Designing a minibinder against a CsbD-like protein

The surface that the binder covers is a largely helical stretch near the N-terminus of a CsbD-like domain-containing protein from Trebouxiophyceae. It offers small and medium-sized hydrophobic side chains, interspersed with polar ones. The binder is a minibinder of 90 residues. Every structure here, and every gain, loss or lack of change in binding, is a computational estimate and not a measurement.

Target sequence (possibly one domain of the protein): MTGEPSKTSGNIKKATGAVKENVGSAIGNEQMQAEGGAKRAEGHGEVKTAQAKGYAEGAGDSLLGGLKNTAGKVLGNDQMRAEGKGRELKGDAKKAANE

Starting binder sequence: QHLSLGFLRTNYNILKTVVNLFPDDDPDEVRLARRIQRMIDRLEDEADEGGGGPSEEKIIRILYLLIRLADMIDERAERDARRRRRRHHQ

Computed backbone of the complex, before any changes:
């Protein structure tokens, strides 16, 4: 049953995949964008699997807490994809808010 | 597509946060992250001094460095996962 999902590994893949997807989109590299998106989706599934296998409520949130200040936006990447570029424009306006 | 200093800082911060999830530092990752940080800081300082917007060439260069850092992080995570499959984790 050690299928090796972990919230840490899954969160890493979500984050690096998101960055590759974002940068690929920005430079117009469709292959990089697709590979980043696939990595992010893989990480998401790994986090979900780890949560299902061993967690009662709350135990895994400490790993996500390290990402909370910036990556509250990363954990919302599915929403970010639905919202498009809105977060980038808002980021410029919110420079004092921890950009 | 929209290239901004906020976009650079946001993606850099994502990677920096993830690097902190590892129990150890990777010296090459630390060096690259510091280089990226200094480049972003310089562009932000130039913007604050009333210059025009940042050079797109510099922004694109930083974007490629961000990809390189992300790849290094992924490679390290994969090595750690292979060790975990064999043995103890740290």
């Amino acid at each position: 049953m050690t299928g090796e999902p972990s919230k840490t590994s899954g969160n890493i893949k979500k984050a690096t995949g998101a960055v590759k997807e974002n940068v690929g989109s920005a430079i117009g590299n469709e292959q990089m964008q697709a590979e980043g998106g696939a990595k992010r989706a893989e990480g998401h599934g790994e986090v979900k699997t780890a949560q299902a296998k061993g967690y009662a409520e709350g135990a895994g949130d400490s790993l996500l807490g390290g990402l909370k200040n910036t990556a509250g936006k990363v954990l919302g990447n599915d929403q970010m994809r639905a919202e498009g570029k809105g977060r980038e424009l808002k980021g410029d306006a919110k420079k004092a808010a921890n950009e | 597509q929209h290239l901004s200093l906020g976009f650079l800082r946001t993606n850099y911060n994502i990677l920096k946060t993830v690097v902190n999830l590892f129990p150890d530092d990777d010296p090459d990752e630390v060096r690259l992250a510091r280089r990226i940080q200094r480049m972003i800081d310089r562009l932000e300082d130039e913007a604050d001094e009333g210059g025009g917007g940042p050079s797109e060439e510099k922004i694109i260069r930083i974007l490629y460095l961000l990809i390189r850092l992300a790849d290094m992080i992924d490679e390290r995570a994969e090595r750690d996962a292979r060790r975990r499959r064999r043995r103890h984790h740290q």

At the outset, the binder's first and third helices lie against a hydrophobic strip formed by target Ile12, Ala15, Val19, Val23, Ala26 and Ile27. Along its edges, target Thr16, Lys20 and Asn22 make polar contacts. Each mutant is made from the current lead and compared with it, beginning with the starting design.

Mutant 1. What does Q1D do at the binder's N-terminal tip? Result: The edit is predicted to be neutral. Binder Gln1 rests against target Ala26 and hydrogen bonds to its backbone, whereas the shorter Asp keeps no lasting contact. Chain ends are often mobile, which may be why these interactions seem to be worth so little. The starting design remains the lead.

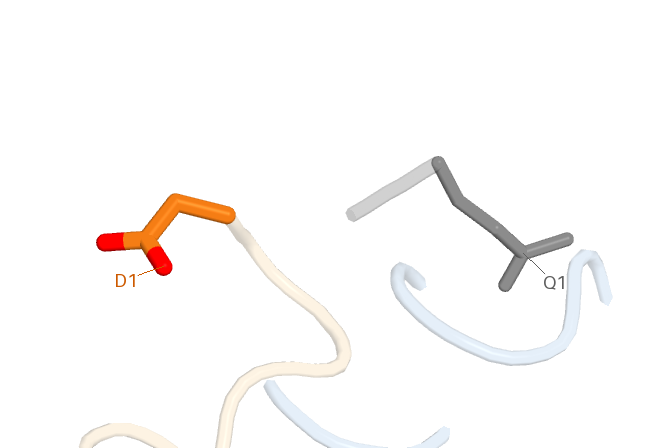
The Q1D site, with the old binder laid onto the new pose, the old side chain gray and the new one orange; target residues are blue in these close-ups, but none is near enough to appear here. These views use one predicted model apiece and draw its polar contacts as dashes; a bond that most other predictions lack is treated as absent in the text.

Mutant 2. How does the binder respond to I14F/L21F, in the first helix and the loop after it? Result: Computed binding goes down sharply, and the mutant cannot be placed on the target with confidence. In the lead, binder Ile14 sits against target Ala15 and Val19, while Leu21 only grazes target Thr8 and Ile12. A rigid aromatic ring may be too large for the space at position 14, but the edits come together, so neither can be blamed alone. Both are discarded.

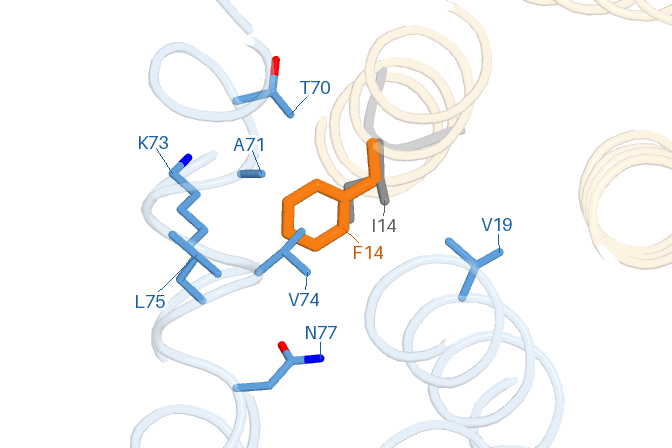
I14F, with the mutant laid onto the earlier pose, beside target residues including Val19, Thr70 and Val74.

Mutant 3. What follows from F22L, in the loop after the first helix? Result: The edit is predicted to be tolerated, with no real gain. Binder Leu22 lies against target Ile12 as Phe22 does, and the neighboring Leu21 now settles against Ile12 too. The aromatic ring appears to offer nothing that an aliphatic side chain cannot supply. The lead is unchanged.

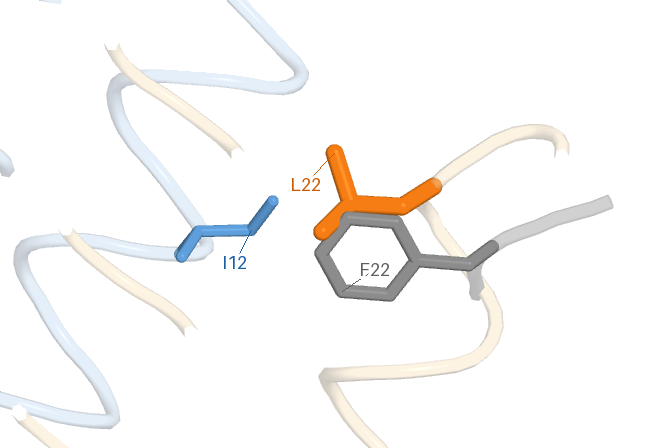
F22L next to target Ile12.

Mutant 4. What is the effect of D71F, in the third helix? Result: This mutant is predicted to bind far more weakly, and no reliable arrangement of the complex emerges. In the lead, binder Asp71 forms a salt bridge with target Lys20. Phe removes the negative charge and puts a bulky nonpolar ring beside the lysine, and either change could account for the loss. Asp71 stays.

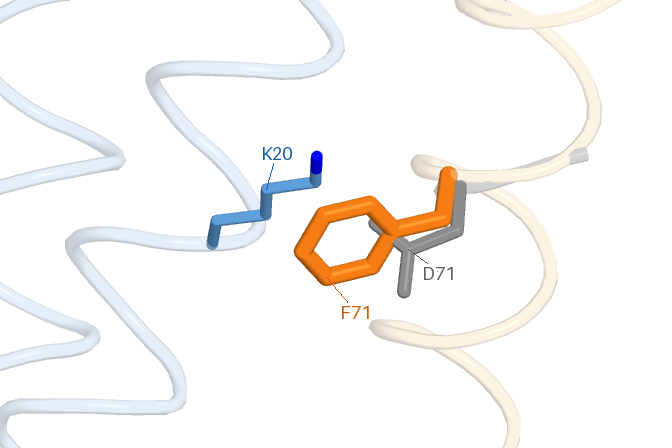
D71F near target Lys20, with the mutant laid onto the earlier pose.

Mutant 5. How does I67M fare, one turn earlier in the same helix? Result: The edit is predicted to be deleterious. Binder Met67 reaches the same target residues as Ile67, namely Lys20, Val23 and Met32, but the binder changes position. Its Leu66 gains contact with target Val23, while Val18 parts from target Ala15 and Ala70 from target Thr16. The longer side chain may keep its own partners at the expense of the fit elsewhere. It is not carried forward.

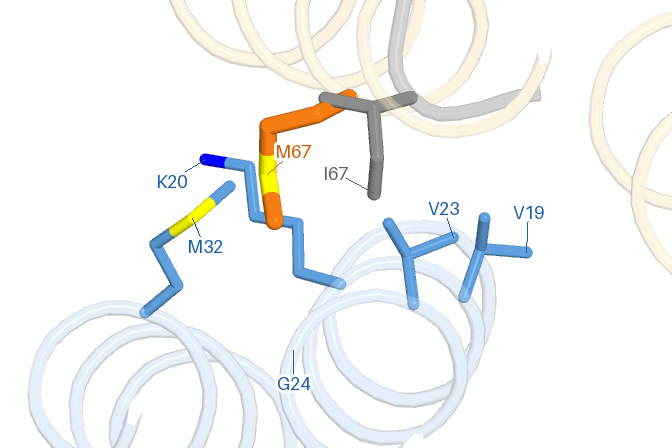
I67M among target Val19, Lys20, Val23, Gly24 and Met32.

Mutant 6. What happens with T17L, in the first helix? Result: Computed binding goes down. Neither Thr nor Leu at binder position 17 holds a stable contact with the target, yet the adjacent Val18 loses its contact with target Ala15. The effect is probably indirect, with the larger side chain changing how this part of the helix sits. The lead keeps Thr17.

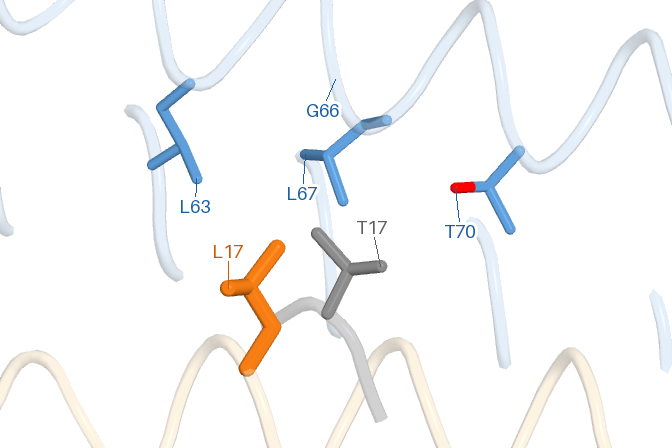
T17L with target Leu63, Gly66, Leu67 and Thr70.

Mutant 7. Does A81N, late in the third helix, change the prediction? Result: The edit is predicted to be neutral. Binder residue 81 stays out of regular contact with the target as either Ala or Asn. Binder Arg85 picks up a contact with target Thr2, but this lies in a terminal loop and brings no evident benefit. The edit is left behind.

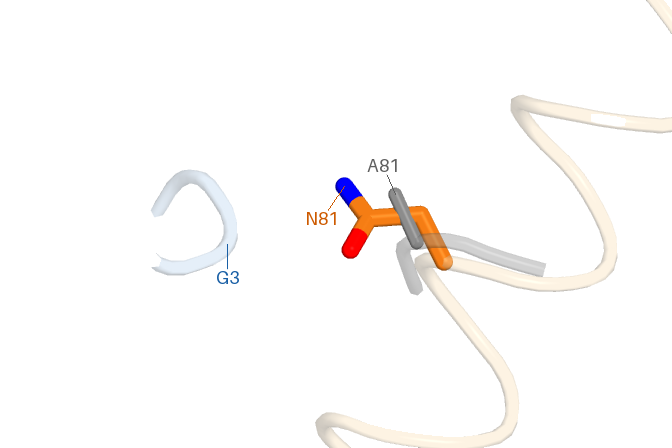
A81N near target Gly3.

Mutant 8. What does N13L do in the first helix? Result: The mutant is predicted to bind more weakly. Binder position 13 has no persistent target partner before or after, so the added hydrophobic surface finds nothing to cover. The binder also moves on the target, and its Val18 again comes away from target Ala15. That loss may explain the outcome, although the contacts do not show what causes the movement. Asn13 is retained.

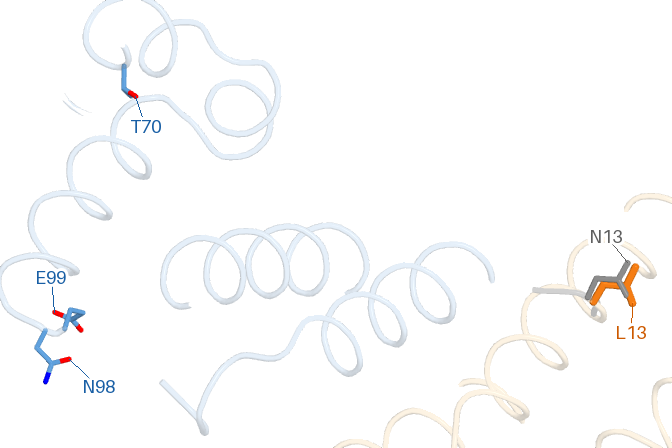
N13L with target Thr70, Asn98 and Glu99.

Mutant 9. What comes of R9S, a turn earlier in that helix? Result: Computed binding is essentially unchanged. Neither the long, positive Arg nor the small, neutral Ser at binder position 9 engages the target consistently, so there seems to be little here to lose. The starting design is still the lead.

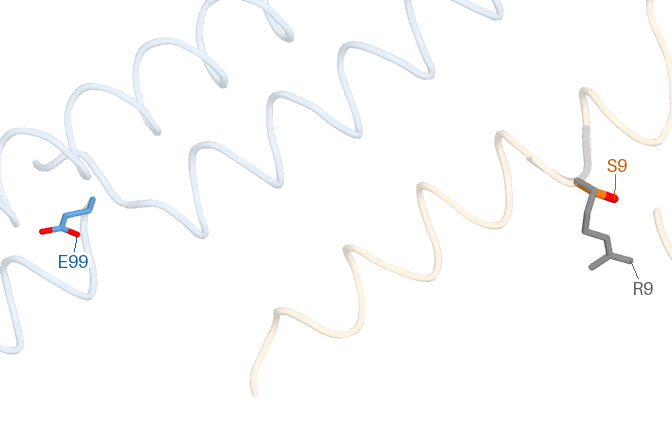
R9S near target Glu99.

Mutant 10. How does F22E, in the loop after the first helix, compare with the lead? Result: The edit is predicted to be beneficial. Binder Phe22 lies against target Ile12, but Glu22 makes no sustained contact, and the binder adopts a somewhat different position. The contacts alone do not explain the gain. One possibility is that a charged, solvent-friendly loop residue lets the helices seat better than either Phe or Leu does. This mutant becomes the current lead.

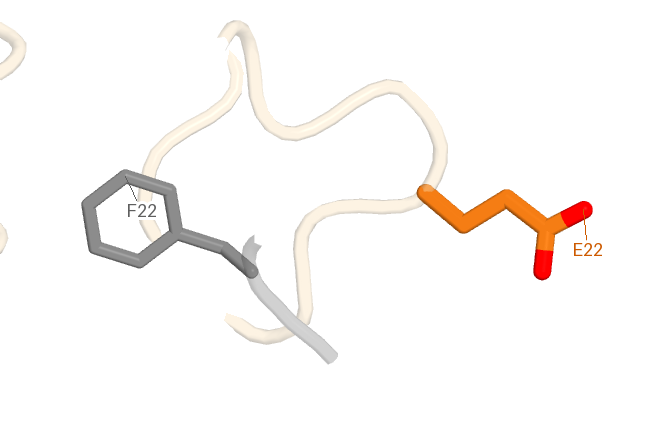
The F22E site, with the old binder laid onto the new pose and no target residue near enough to be drawn.

Mutant 11. On this new background, what does D71Y do in the third helix? Result: The edit is predicted to be severely damaging, leaving the binder's placement uncertain. Tyr has a polar hydroxyl, but no negative charge to replace the salt bridge between binder Asp71 and target Lys20. Together with D71F, this suggests that the position needs a small acidic residue, though these mutants cannot separate charge from size. The lead keeps Asp71.

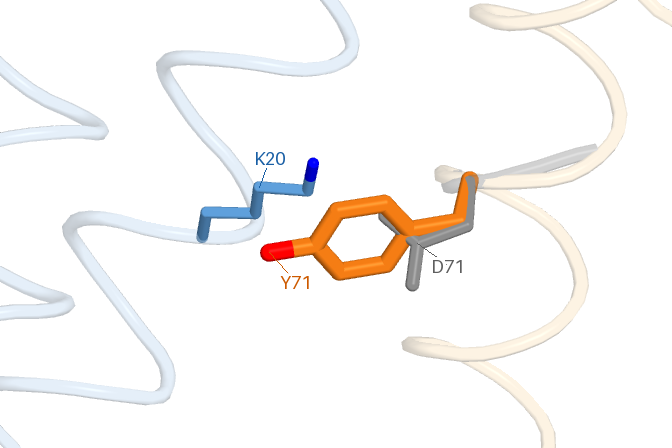
D71Y near target Lys20, with the mutant laid onto the earlier pose.

Mutant 12. What is the consequence of N11Q, in the first helix? Result: Computed binding goes down. Binder Asn11 touches target Val19 and hydrogen bonds to target Asn22. Gln preserves both interactions and also presses against Asn22, so no missing contact accounts for the decline. Its extra methylene may strain the geometry, or leave more flexibility to be frozen out in the complex. The edit is dropped.

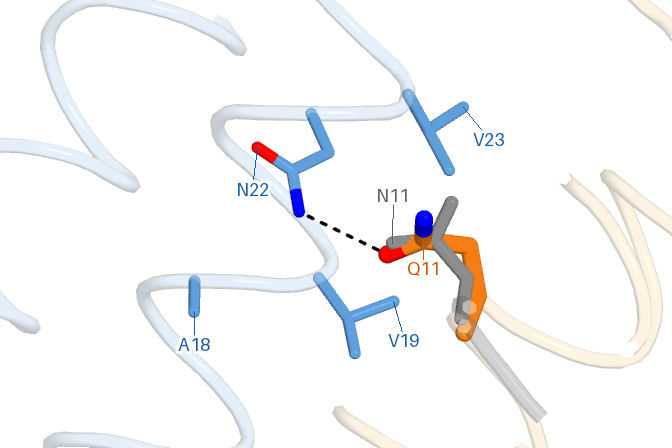
N11Q among target Ala18, Val19, Asn22 and Val23.

Mutant 13. How does R76Q/A81H, in the later part of the third helix, turn out? Result: The pair is predicted to be deleterious. Binder Arg76 brushes target Ile12, and Gln76 gives up that slight contact. His81 just reaches target Gly3 and Glu4, where Ala81 has no partner, and binder Leu21 comes to rest against Ile12. These modest changes offer no clear explanation, and the effect cannot be assigned to either edit. Neither is kept.

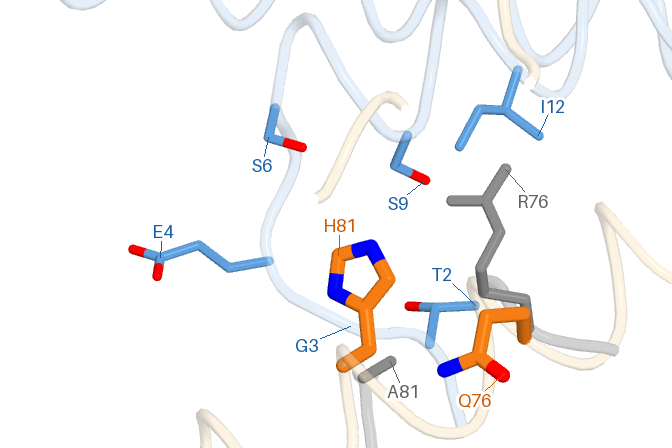
R76Q/A81H with target Thr2, Gly3, Glu4, Ser6, Ser9 and Ile12.

Mutant 14. What does A77N do in the same region? Result: The mutant is predicted to bind more tightly. Binder Ala77 offers only a methyl group to target Ile12. Asn77 keeps that contact, extends to target Ser9, and hydrogen bonds to both its side chain and its backbone. A short amide can donate and accept hydrogen bonds, which probably suits this spot where the hydrophobic strip meets polar surface. The current lead now carries F22E/A77N.

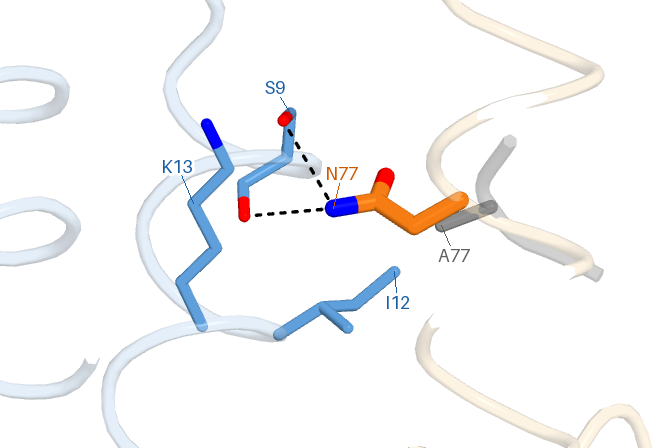
A77N beside target Ser9, Ile12 and Lys13.

Mutant 15. What is the outcome of Y64R/I67A, earlier in the third helix? Result: The pair is predicted to be advantageous. In the current lead, binder Tyr64 no longer holds its original contact with target Ile27, and Arg64 only skims that residue. Binder Ala67 keeps target Met32 but gives up the contacts of Ile67 with Lys20 and Val23. Elsewhere, binder Leu63 regains target Ile27 and His2 meets target Ala26, while Asp74 loses its salt bridge to Lys20. Less bulk at position 67 may let this end of the interface settle, which would fit the decline with Met, but neither edit is tested alone. Both join the lead.

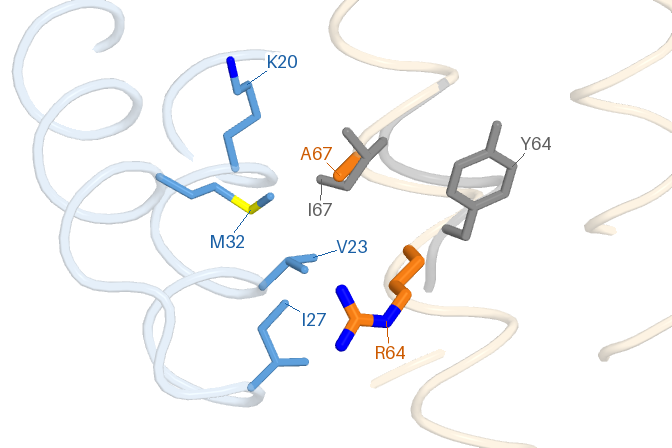
Y64R/I67A with target Lys20, Val23, Ile27 and Met32.

Mutant 16. How does V18I, in the first helix, affect the design? Result: Computed binding goes down. Binder Val18 fits against both Ile12 and Ala15 of the target, whereas Ile18 retains only Ile12. Binder His2 also leaves target Ala26, Asn11 no longer nestles against target Asn22, and binder Glu78 comes close to the like-charged target Glu42. The added carbon seems to be enough to unsettle a snug fit. Val18 stays.

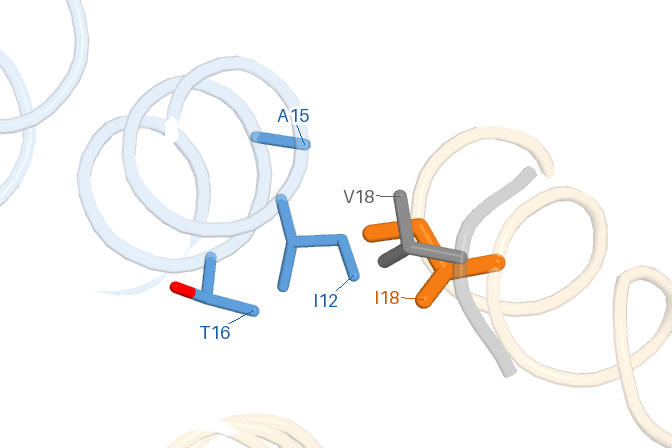
V18I near target Ile12, Ala15 and Thr16, with the old binder laid onto the new pose.

Mutant 17. What does F7L do near the start of the first helix? Result: The edit is predicted to be neutral. Binder Phe7 covers target Asn22 and Ala26, while the smaller Leu makes only glancing contact with Ala26. Binder Leu3 moves against Ala26, perhaps making up the difference, and Arg85 loses its contact with target Gly3. The lead keeps Phe7.

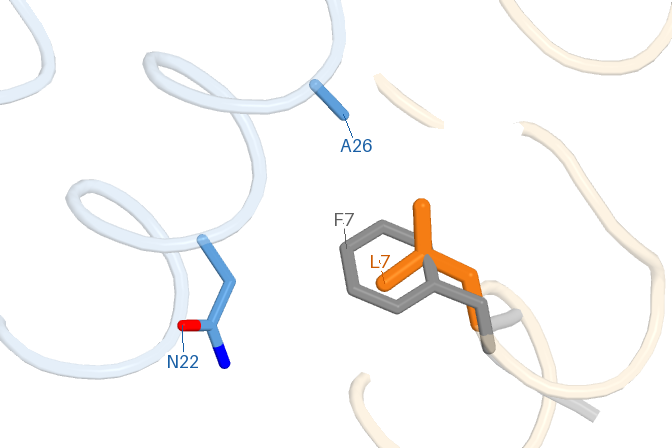
F7L beside target Asn22 and Ala26.

The best design overall is mutant 15, which carries F22E/Y64R/I67A/A77N. It is predicted to bind much more tightly than the starting design, and its interface is modelled with confidence.

Final binder sequence: QHLSLGFLRTNYNILKTVVNLEPDDDPDEVRLARRIQRMIDRLEDEADEGGGGPSEEKIIRILRLLARLADMIDERNERDARRRRRRHHQ

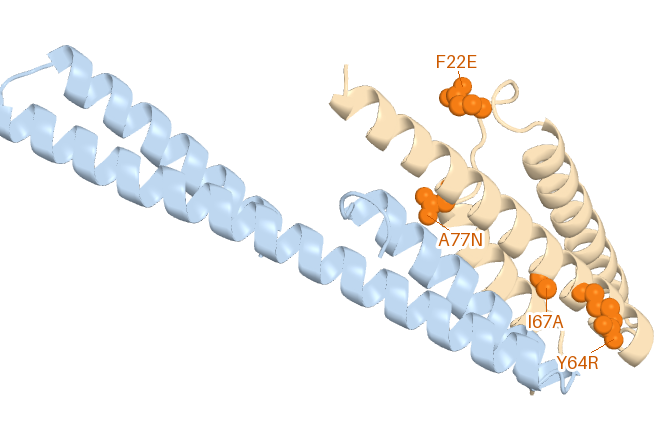
The whole final complex, with the target pale blue, the binder pale orange and the side chains that differ from the start shown as orange spheres.

For this target, the predictions favor compact hydrophobic side chains along the helical strip. Binder Ile14, Leu15 and Val18 cover target Ile12, Ala15, Thr16 and Val19, while Leu63, Ala67, Ala70 and Ile73 run along target Ile27, Val23, Met32, Lys20 and Thr16. The fit of Val18 against Ala15 looks especially informative, since several mutants with lower computed binding lose it. At binder position 7, either Phe or Leu serves.

Along the edges, the predictions favor short polar side chains with matching partners: binder Asp71 for target Lys20, Asn11 for target Asn22, Asp74 for target Thr16, and Asn77 for target Ser9. They also prefer Glu to a hydrophobic residue at loop position 22, and favor Arg64 and Ala67 as a pair. Binder positions 1, 9 and 81 accept the single edits tried there with little effect.

Above all, the predictions argue against an aromatic residue at position 71 and against the combination of Phe14 and Phe21. They also disfavor longer side chains at positions 11, 18 and 67, Leu at positions 13 and 17, and the pairing of Gln76 with His81.